The target is an SRPBCC family protein from a Planctomycetaceae bacterium, possibly a single domain of it: MEEQVLTVKASPERVYAFFSRPEQLSQAMASIEHCELLPGGKVRWVLEEKVDQGIRFRGDYIVAYDGDGAEHVSWRSVEGNMRNDGDVWIKSLPGGGSEVRYRESVEPELPITPLMARLIKPLVARELRREIIQFLERVRDHLSN

The starting binder is an antibody Fv with heavy and light chains: VH: QVQLQESGAEVMKPGASVKISCKATGYTFTDYTMEWMKQRPGGGLEYIGEILPQDGSTYYNEKFKGKATFTADTSSNTAYMQLSSLTSEDSAVYYCARKGILRQYWGQGTTLTVSS VL: DIELTQSPATLSVTPGDSVSLSCRASQSVDDYLHWYQQKSHEPPRLLIKYASTRVSGIPSRFSGSGSGTDFTLSINSVETEDFGMYFCGQNDDLPYTFGGGTKLEIK

Predicted structure:
Amino acid sequence: MEEQVLTVKASPERVYAFFSRPEQLSQAMASIEHCELLPGGKVRWVLEEKVDQGIRFRGDYIVAYDGDGAEHVSWRSVEGNMRNDGDVWIKSLPGGGSEVRYRESVEPELPITPLMARLIKPLVARELRREIIQFLERVRDHLSN
Amino acid sequence: QVQLQESGAEVMKPGASVKISCKATGYTFTDYTMEWMKQRPGGGLEYIGEILPQDGSTYYNEKFKGKATFTADTSSNTAYMQLSSLTSEDSAVYYCARKGILRQYWGQGTTLTVSS
Amino acid sequence: DIELTQSPATLSVTPGDSVSLSCRASQSVDDYLHWYQQKSHEPPRLLIKYASTRVSGIPSRFSGSGSGTDFTLSINSVETEDFGMYFCGQNDDLPYTFGGGTKLEIK
Repeated sequence: MEEQVLTVKASPERVYAFFSRPEQLSQAMASIEHCELLPGGKVRWVLEEKVDQGIRFRGDYIVAYDGDGAEHVSWRSVEGNMRNDGDVWIKSLPGGGSEVRYRESVEPELPITPLMARLIKPLVARELRREIIQFLERVRDHLSN
Repeated sequence: QVQLQESGAEVMKPGASVKISCKATGYTFTDYTMEWMKQRPGGGLEYIGEILPQDGSTYYNEKFKGKATFTADTSSNTAYMQLSSLTSEDSAVYYCARKGILRQYWGQGTTLTVSS
Repeated sequence: DIELTQSPATLSVTPGDSVSLSCRASQSVDDYLHWYQQKSHEPPRLLIKYASTRVSGIPSRFSGSGSGTDFTLSINSVETEDFGMYFCGQNDDLPYTFGGGTKLEIK
């Protein structure tokens, strides 16, 4: 699980729209091949295939998005080969802009045994954290321009 | 749809061996590990271990090492569990289950009765 | 091994009642705690994954909460189809383990 706090120039309304709309969210995502809207507030994400540490993986998973319309967006994985659960909390800042608290839990279902999974867990966690941080840097750029 | 079809009920004598099969359909057999569980009368569930059919890699719960042996046949999409040196403590329902981080699928169960 | 302790062992209720089932782990399992339902002569069915995430198709009257060592499965307004066994299971550490179960039965 990764938590980050960002400050952006965008209004809370623009931040909420960004995280609740797949077409906007995908602009900050690297390595996405396909995004498909499904009934009931669900989205299918298909990622570019990665080969890392000799393990081949292509994320293909469905998340359900939910939100209060203003201050909180959440998503929970419901199907596929990747756990991706998260929350975004948005606050107005004095003088303009927004504070964004971002939480994400990411876990791929790799085609490996539990012993191998335990062995490489620190490496997988480090790579996922790096990707989340890089994503949030792109989000900050997008929402501050 | 994902389906796991286990072999039928078995009645065995102490000291014998038995091989339970689990035929998988509806997904790519080599992409997911197959888990095995034991459920004794009274409802308790125990994780025995799992096999990755892609390369035959296994993990066994220490309690079942020497008791259970897993194999997989990728040409028939069938996983197997062999139980050796059977005793009355091995009498249970055995389930195969396809591992899934978001959803899990279970076979219907194989009842094993070991009696003299 | 991580021991999961479920309580109570049996709940006797009338349809329409709301109930809570407890699962306690002997050490932290973070949110790697899952809830299963098992009806007579059927395999277990996954209800809740990662402590609080309902599996697709599971009715909204089921909910899960907790993290670390203390977990709760709640059923709001029990229906007749809900009677059966409920197990918690953890996959944080090897070997994976299950609780002893809670039987939900009609009063």

Each chain is numbered sequentially, and residues labelled heavy or light belong to the antibody. All structures and binding outcomes here are computational estimates, and none has been measured.

At the start, heavy Glu50, heavy Tyr59 and light Leu94 gather around the target's helical Pro114, the latter two also reaching Leu115. Heavy Leu52 rests on the target's loop residue Pro111, while heavy Ile101 and Leu102 lie against its strands. Light Asp31 and Asp93 form salt bridges with target Arg83 and Arg118, respectively, and light Tyr32 hydrogen-bonds to target Glu107. Each variant is compared with the parent sequence, meaning the best design so far.

Were the binder to carry heavy Y32R and heavy T58A, how would it fare?

Prediction: Likely better, and both mutations are carried forward. Heavy Tyr32 in CDR-H1 has no steady contact, whereas arginine packs against the target's loop residue Glu109 and forms a salt bridge with it. Heavy position 58 only grazes target Thr113 either way. The charge pair is a plausible explanation, though the two mutations are not tested separately.

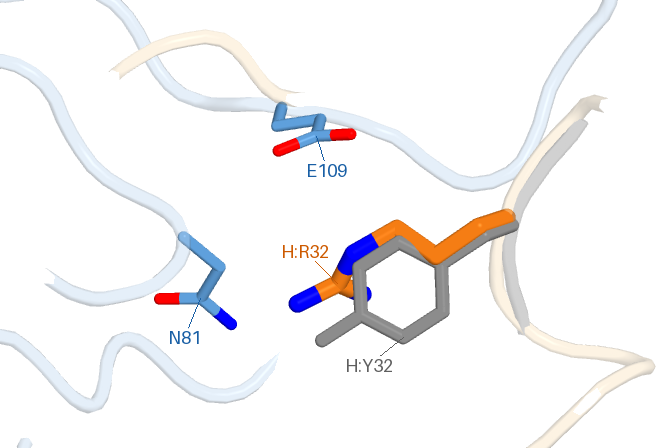
Heavy Y32R beside target Asn81 and Glu109, with the old side chain gray, the new one orange and target residues blue. These views use one predicted model apiece and draw its polar contacts as dashes; the text counts only contacts that most of the models share.

Heavy D31K with light D31F: keep or toss?

Prediction: Binding is about the same, so the parent sequence stays. Heavy position 31 remains at the fringe of target Pro111. Light Phe31 loses the aspartate's salt bridge to target Arg83 and finds no steady replacement. That bridge may be dispensable, unless the heavy mutation offsets its loss.

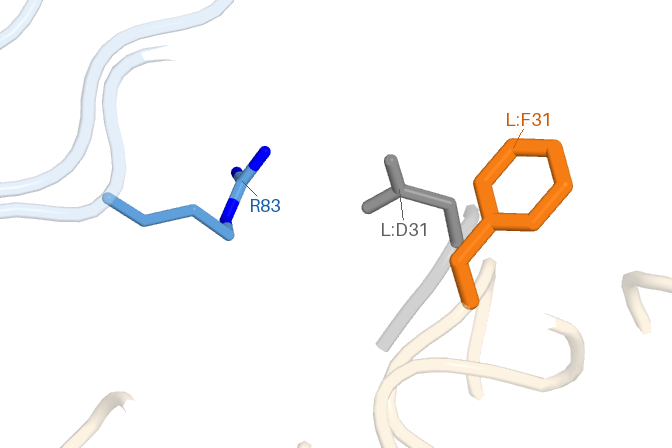
Light D31F near target Arg83.

Would dropping heavy R32F from the panel mean missing a better binder?

Prediction: No, binding declines, and heavy Arg32 stays. Phenylalanine cannot form the salt bridge and hardly reaches target Glu109. This single mutation suggests that the site rewards a long, positively charged side chain over an aromatic ring.

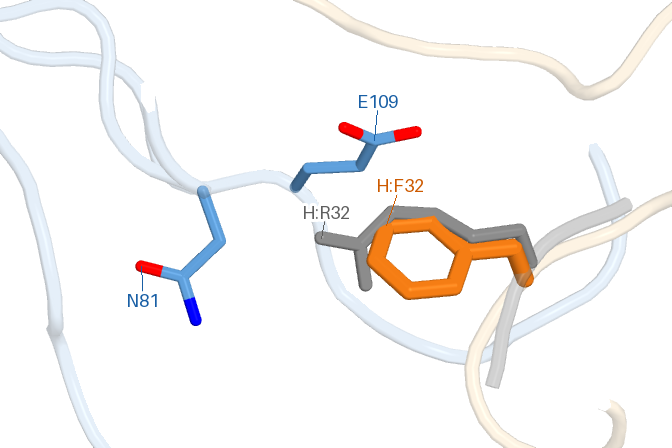
Heavy R32F with target Asn81 and Glu109.

What happens to binding if we go with heavy L52D?

Prediction: It gets much weaker, and the mutation is discarded. In the parent sequence, this CDR-H2 leucine packs against target Pro111 and Ile112. With aspartate, the complex cannot be modelled reliably. Pressing a carboxylate against these nonpolar residues probably costs hydration without offering a charge partner.

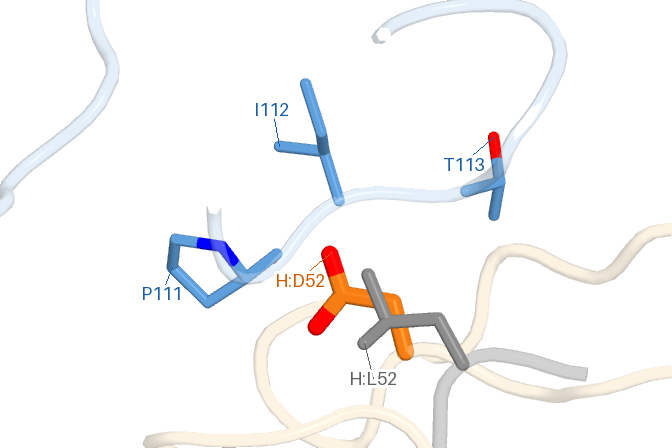
Heavy L52D beside target Pro111, Ile112 and Thr113.

How would a binder carrying light L94E compare with the parent sequence?

Prediction: Likely worse, so leucine is retained. The CDR-L3 glutamate forms a salt bridge with target Arg118 but gives up packing on Pro114 and Leu115. Heavy Leu52 also picks up target Thr113. These gains apparently do not repay the lost hydrophobic contact with the helix.

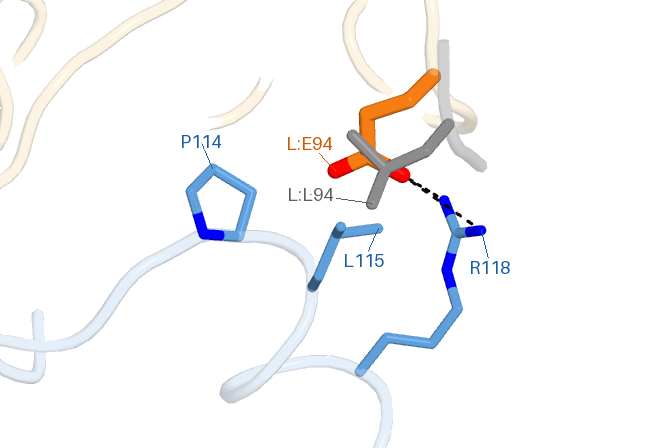
Light L94E with target Pro114, Leu115 and Arg118.

Heavy S57I with heavy I101D: keep or toss?

Prediction: Toss; binding worsens greatly. Heavy Ser57 only brushes target Thr113, but heavy Ile101 in CDR-H3 packs on target Met82, Arg83, Glu107 and Glu109, and its backbone hydrogen-bonds to Glu109. The variant yields no trustworthy pose. Aspartate could be repelled by the two glutamates, although the other mutation may share the blame.

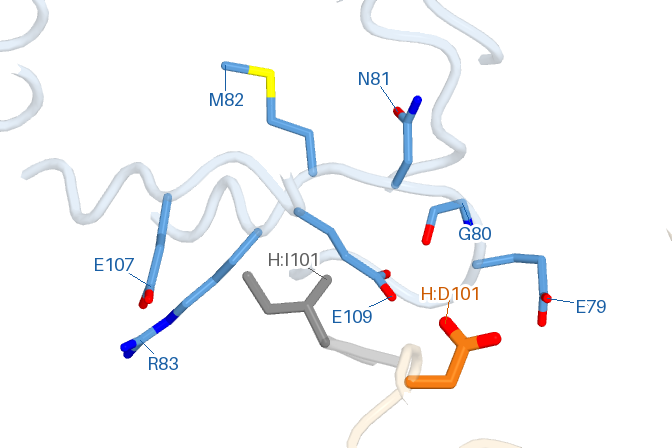
Heavy I101D laid onto the parent's pose, near target Met82, Arg83, Glu107 and Glu109.

Would leaving out the variant with light Y32N and light T53N mean missing a better binder?

Prediction: No, it binds about the same, and neither mutation is adopted. Shortening light Tyr32 removes its packing and hydrogen bond with target Glu107. In CDR-L2, light Asn53 hydrogen-bonds to target Asp85, where threonine only skimmed Arg76. The loss and gain may cancel, or both may matter little.

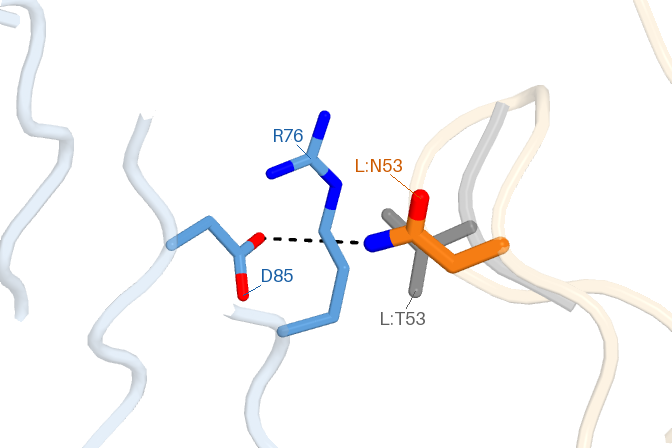
Light T53N with target Arg76 and Asp85.

What does heavy I101H do to binding?

Prediction: It is roughly unchanged, so isoleucine stays. Histidine still packs on target Arg83, Glu107 and Glu109. It loses Met82 and trades the hydrogen bond with Glu109 for one to the backbone of Glu107. This position seems to accept a polar ring that preserves most of the packing.

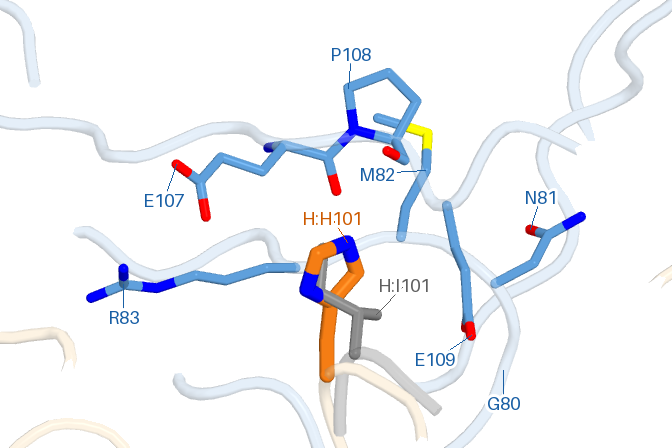
Heavy I101H among target Met82, Arg83, Glu107 and Glu109.

Were the binder to carry heavy G100S, how would it fare?

Prediction: Likely far better, and this becomes the parent sequence. Glycine scarcely meets target Glu109, while the serine hydrogen-bonds to it. Heavy Arg103 also gains packing on target Glu79. Meanwhile, heavy Ile101 leaves target Met82 and Arg83, and heavy Arg32 loses packing on Glu109 but keeps its salt bridge. A small hydroxyl suits a carboxylate partner, and replacing flexible glycine may also help settle CDR-H3.

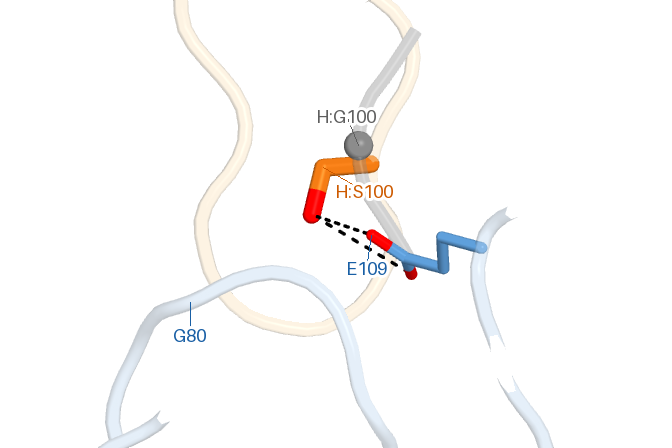
Heavy G100S beside target Gly80 and Glu109.

Light L94R: keep or toss?

Prediction: Toss; binding is far worse. Leucine covers target Pro114 and Leu115, and with arginine no dependable pose emerges. Both charges have now fared poorly here, suggesting that the patch needs a nonpolar partner. Repulsion from target Arg118 may add to the penalty.

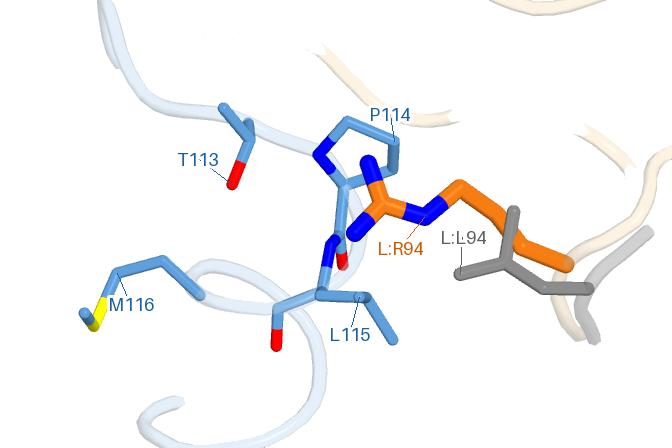
Light L94R laid onto the parent's pose, beside target Thr113, Pro114, Leu115 and Met116.

Would skipping heavy L102F with light D93V mean missing a better binder?

Prediction: No, binding declines sharply, and the parent sequence stands. Heavy Leu102 packs on target Ser77, Glu79, Gly80, Met82, Arg83 and Glu109, of which phenylalanine keeps only Ser77 and Glu79. Light Val93 loses the salt bridge to target Arg118.

Elsewhere, heavy Ile101 regains target Arg83, but heavy Arg103 leaves Glu79, and the hydrogen bonds from heavy Arg32 to the Gly80 backbone and heavy Ser100 to Glu109 disappear. The rigid ring may displace CDR-H3, but its effect cannot be separated from the lost salt bridge.

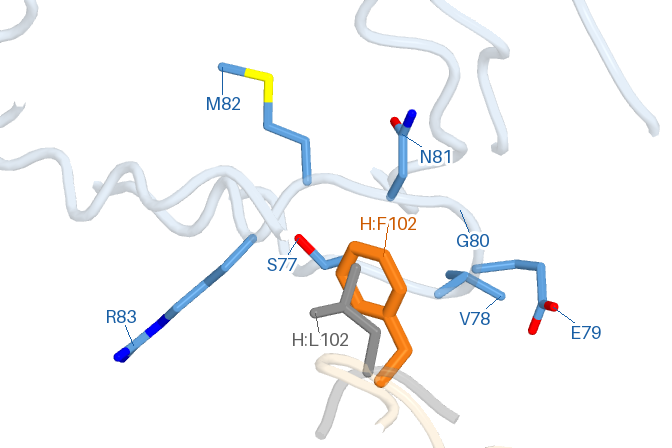
Heavy L102F beside the target stretch from Ser77 to Arg83.

What happens to binding with heavy T33I?

Prediction: It gets much weaker, so threonine stays. Either side chain makes only glancing contact with target Ile112, which does not explain the result. Farther away, heavy Ser100 loses its hydrogen bond to target Glu109 and light Leu94 loses Leu115, while heavy Ile101 gains packing on Glu109. The bulkier residue may disturb the neighbouring loops.

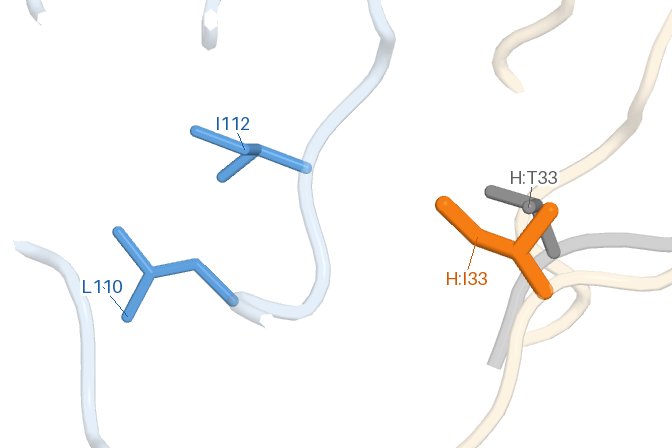
Heavy T33I near target Leu110 and Ile112.

How would a binder carrying heavy R32W and heavy Y59R fare?

Prediction: Likely far worse, and neither is kept. In the parent sequence, heavy Arg32 pairs with target Glu109, packs on Asn81 and hydrogen-bonds to the Gly80 backbone. Heavy Tyr59 covers target Pro114 and Leu115. The variant's placement is too uncertain to give contacts. Removing charge from a polar site and adding it to a nonpolar one could each contribute.

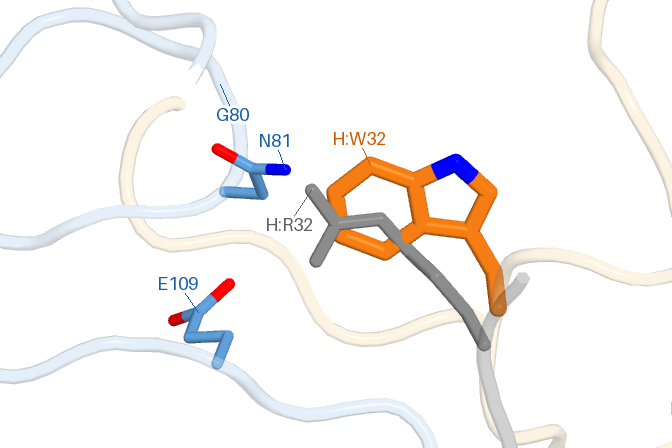
Heavy R32W laid onto the parent's pose, with target Gly80, Asn81 and Glu109.

Light L94I: keep or toss?

Prediction: Keep; binding improves. Isoleucine preserves the packing on target Pro114 and Leu115, extends it to Arg118, and hydrogen-bonds to Arg118 through its own backbone. Light Tyr96 also comes to rest on Pro114. Branching nearer the backbone seems to fit the helix better while keeping the position hydrophobic.

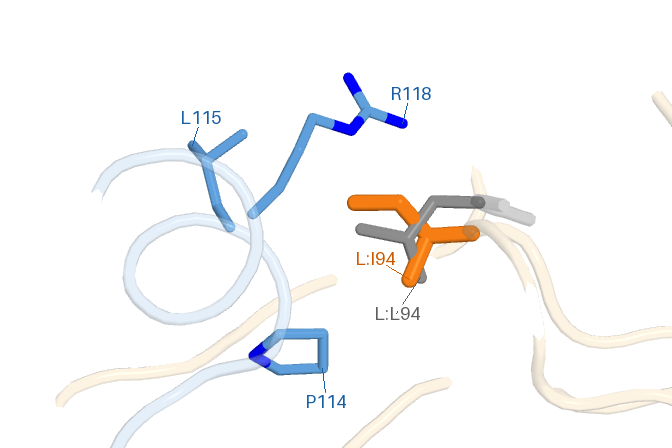
Light L94I with target Pro114, Leu115 and Arg118.

The best design combines heavy Y32R, T58A and G100S with light L94I. It has a confidently modelled interface and is predicted to bind far better than the starting antibody: VH: QVQLQESGAEVMKPGASVKISCKATGYTFTDRTMEWMKQRPGGGLEYIGEILPQDGSAYYNEKFKGKATFTADTSSNTAYMQLSSLTSEDSAVYYCARKSILRQYWGQGTTLTVSS VL: DIELTQSPATLSVTPGDSVSLSCRASQSVDDYLHWYQQKSHEPPRLLIKYASTRVSGIPSRFSGSGSGTDFTLSINSVETEDFGMYFCGQNDDIPYTFGGGTKLEIK

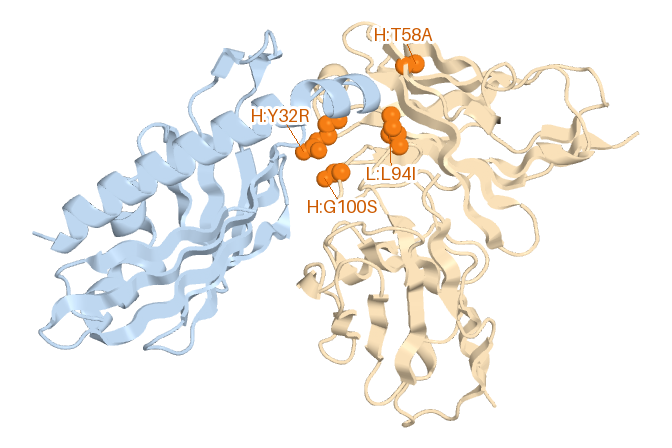
The final complex, with the target pale blue, the binder pale orange and side chains that differ from the start as orange spheres.

Against this target, the predictions favor polar partners for Glu109: a positive charge at heavy 32 and a small hydroxyl at heavy 100. They favor nonpolar, aliphatic side chains on Pro111 and the Pro114–Leu115 patch, with leucine at heavy 52 and isoleucine at light 94. Heavy Leu102 spreads across the target's strands and loops, flanked by heavy Arg103 pairing with Glu79. That leucine, heavy Tyr59 and light Asp93 look worth preserving, though each is changed only alongside another mutation.

There appears to be more freedom at light 31, 32 and 53, and heavy 101 accepts histidine as well as isoleucine. The predictions argue against aromatics at heavy 32, extra bulk at heavy 33, and charges facing the hydrophobic patches, even when a new salt bridge is on offer.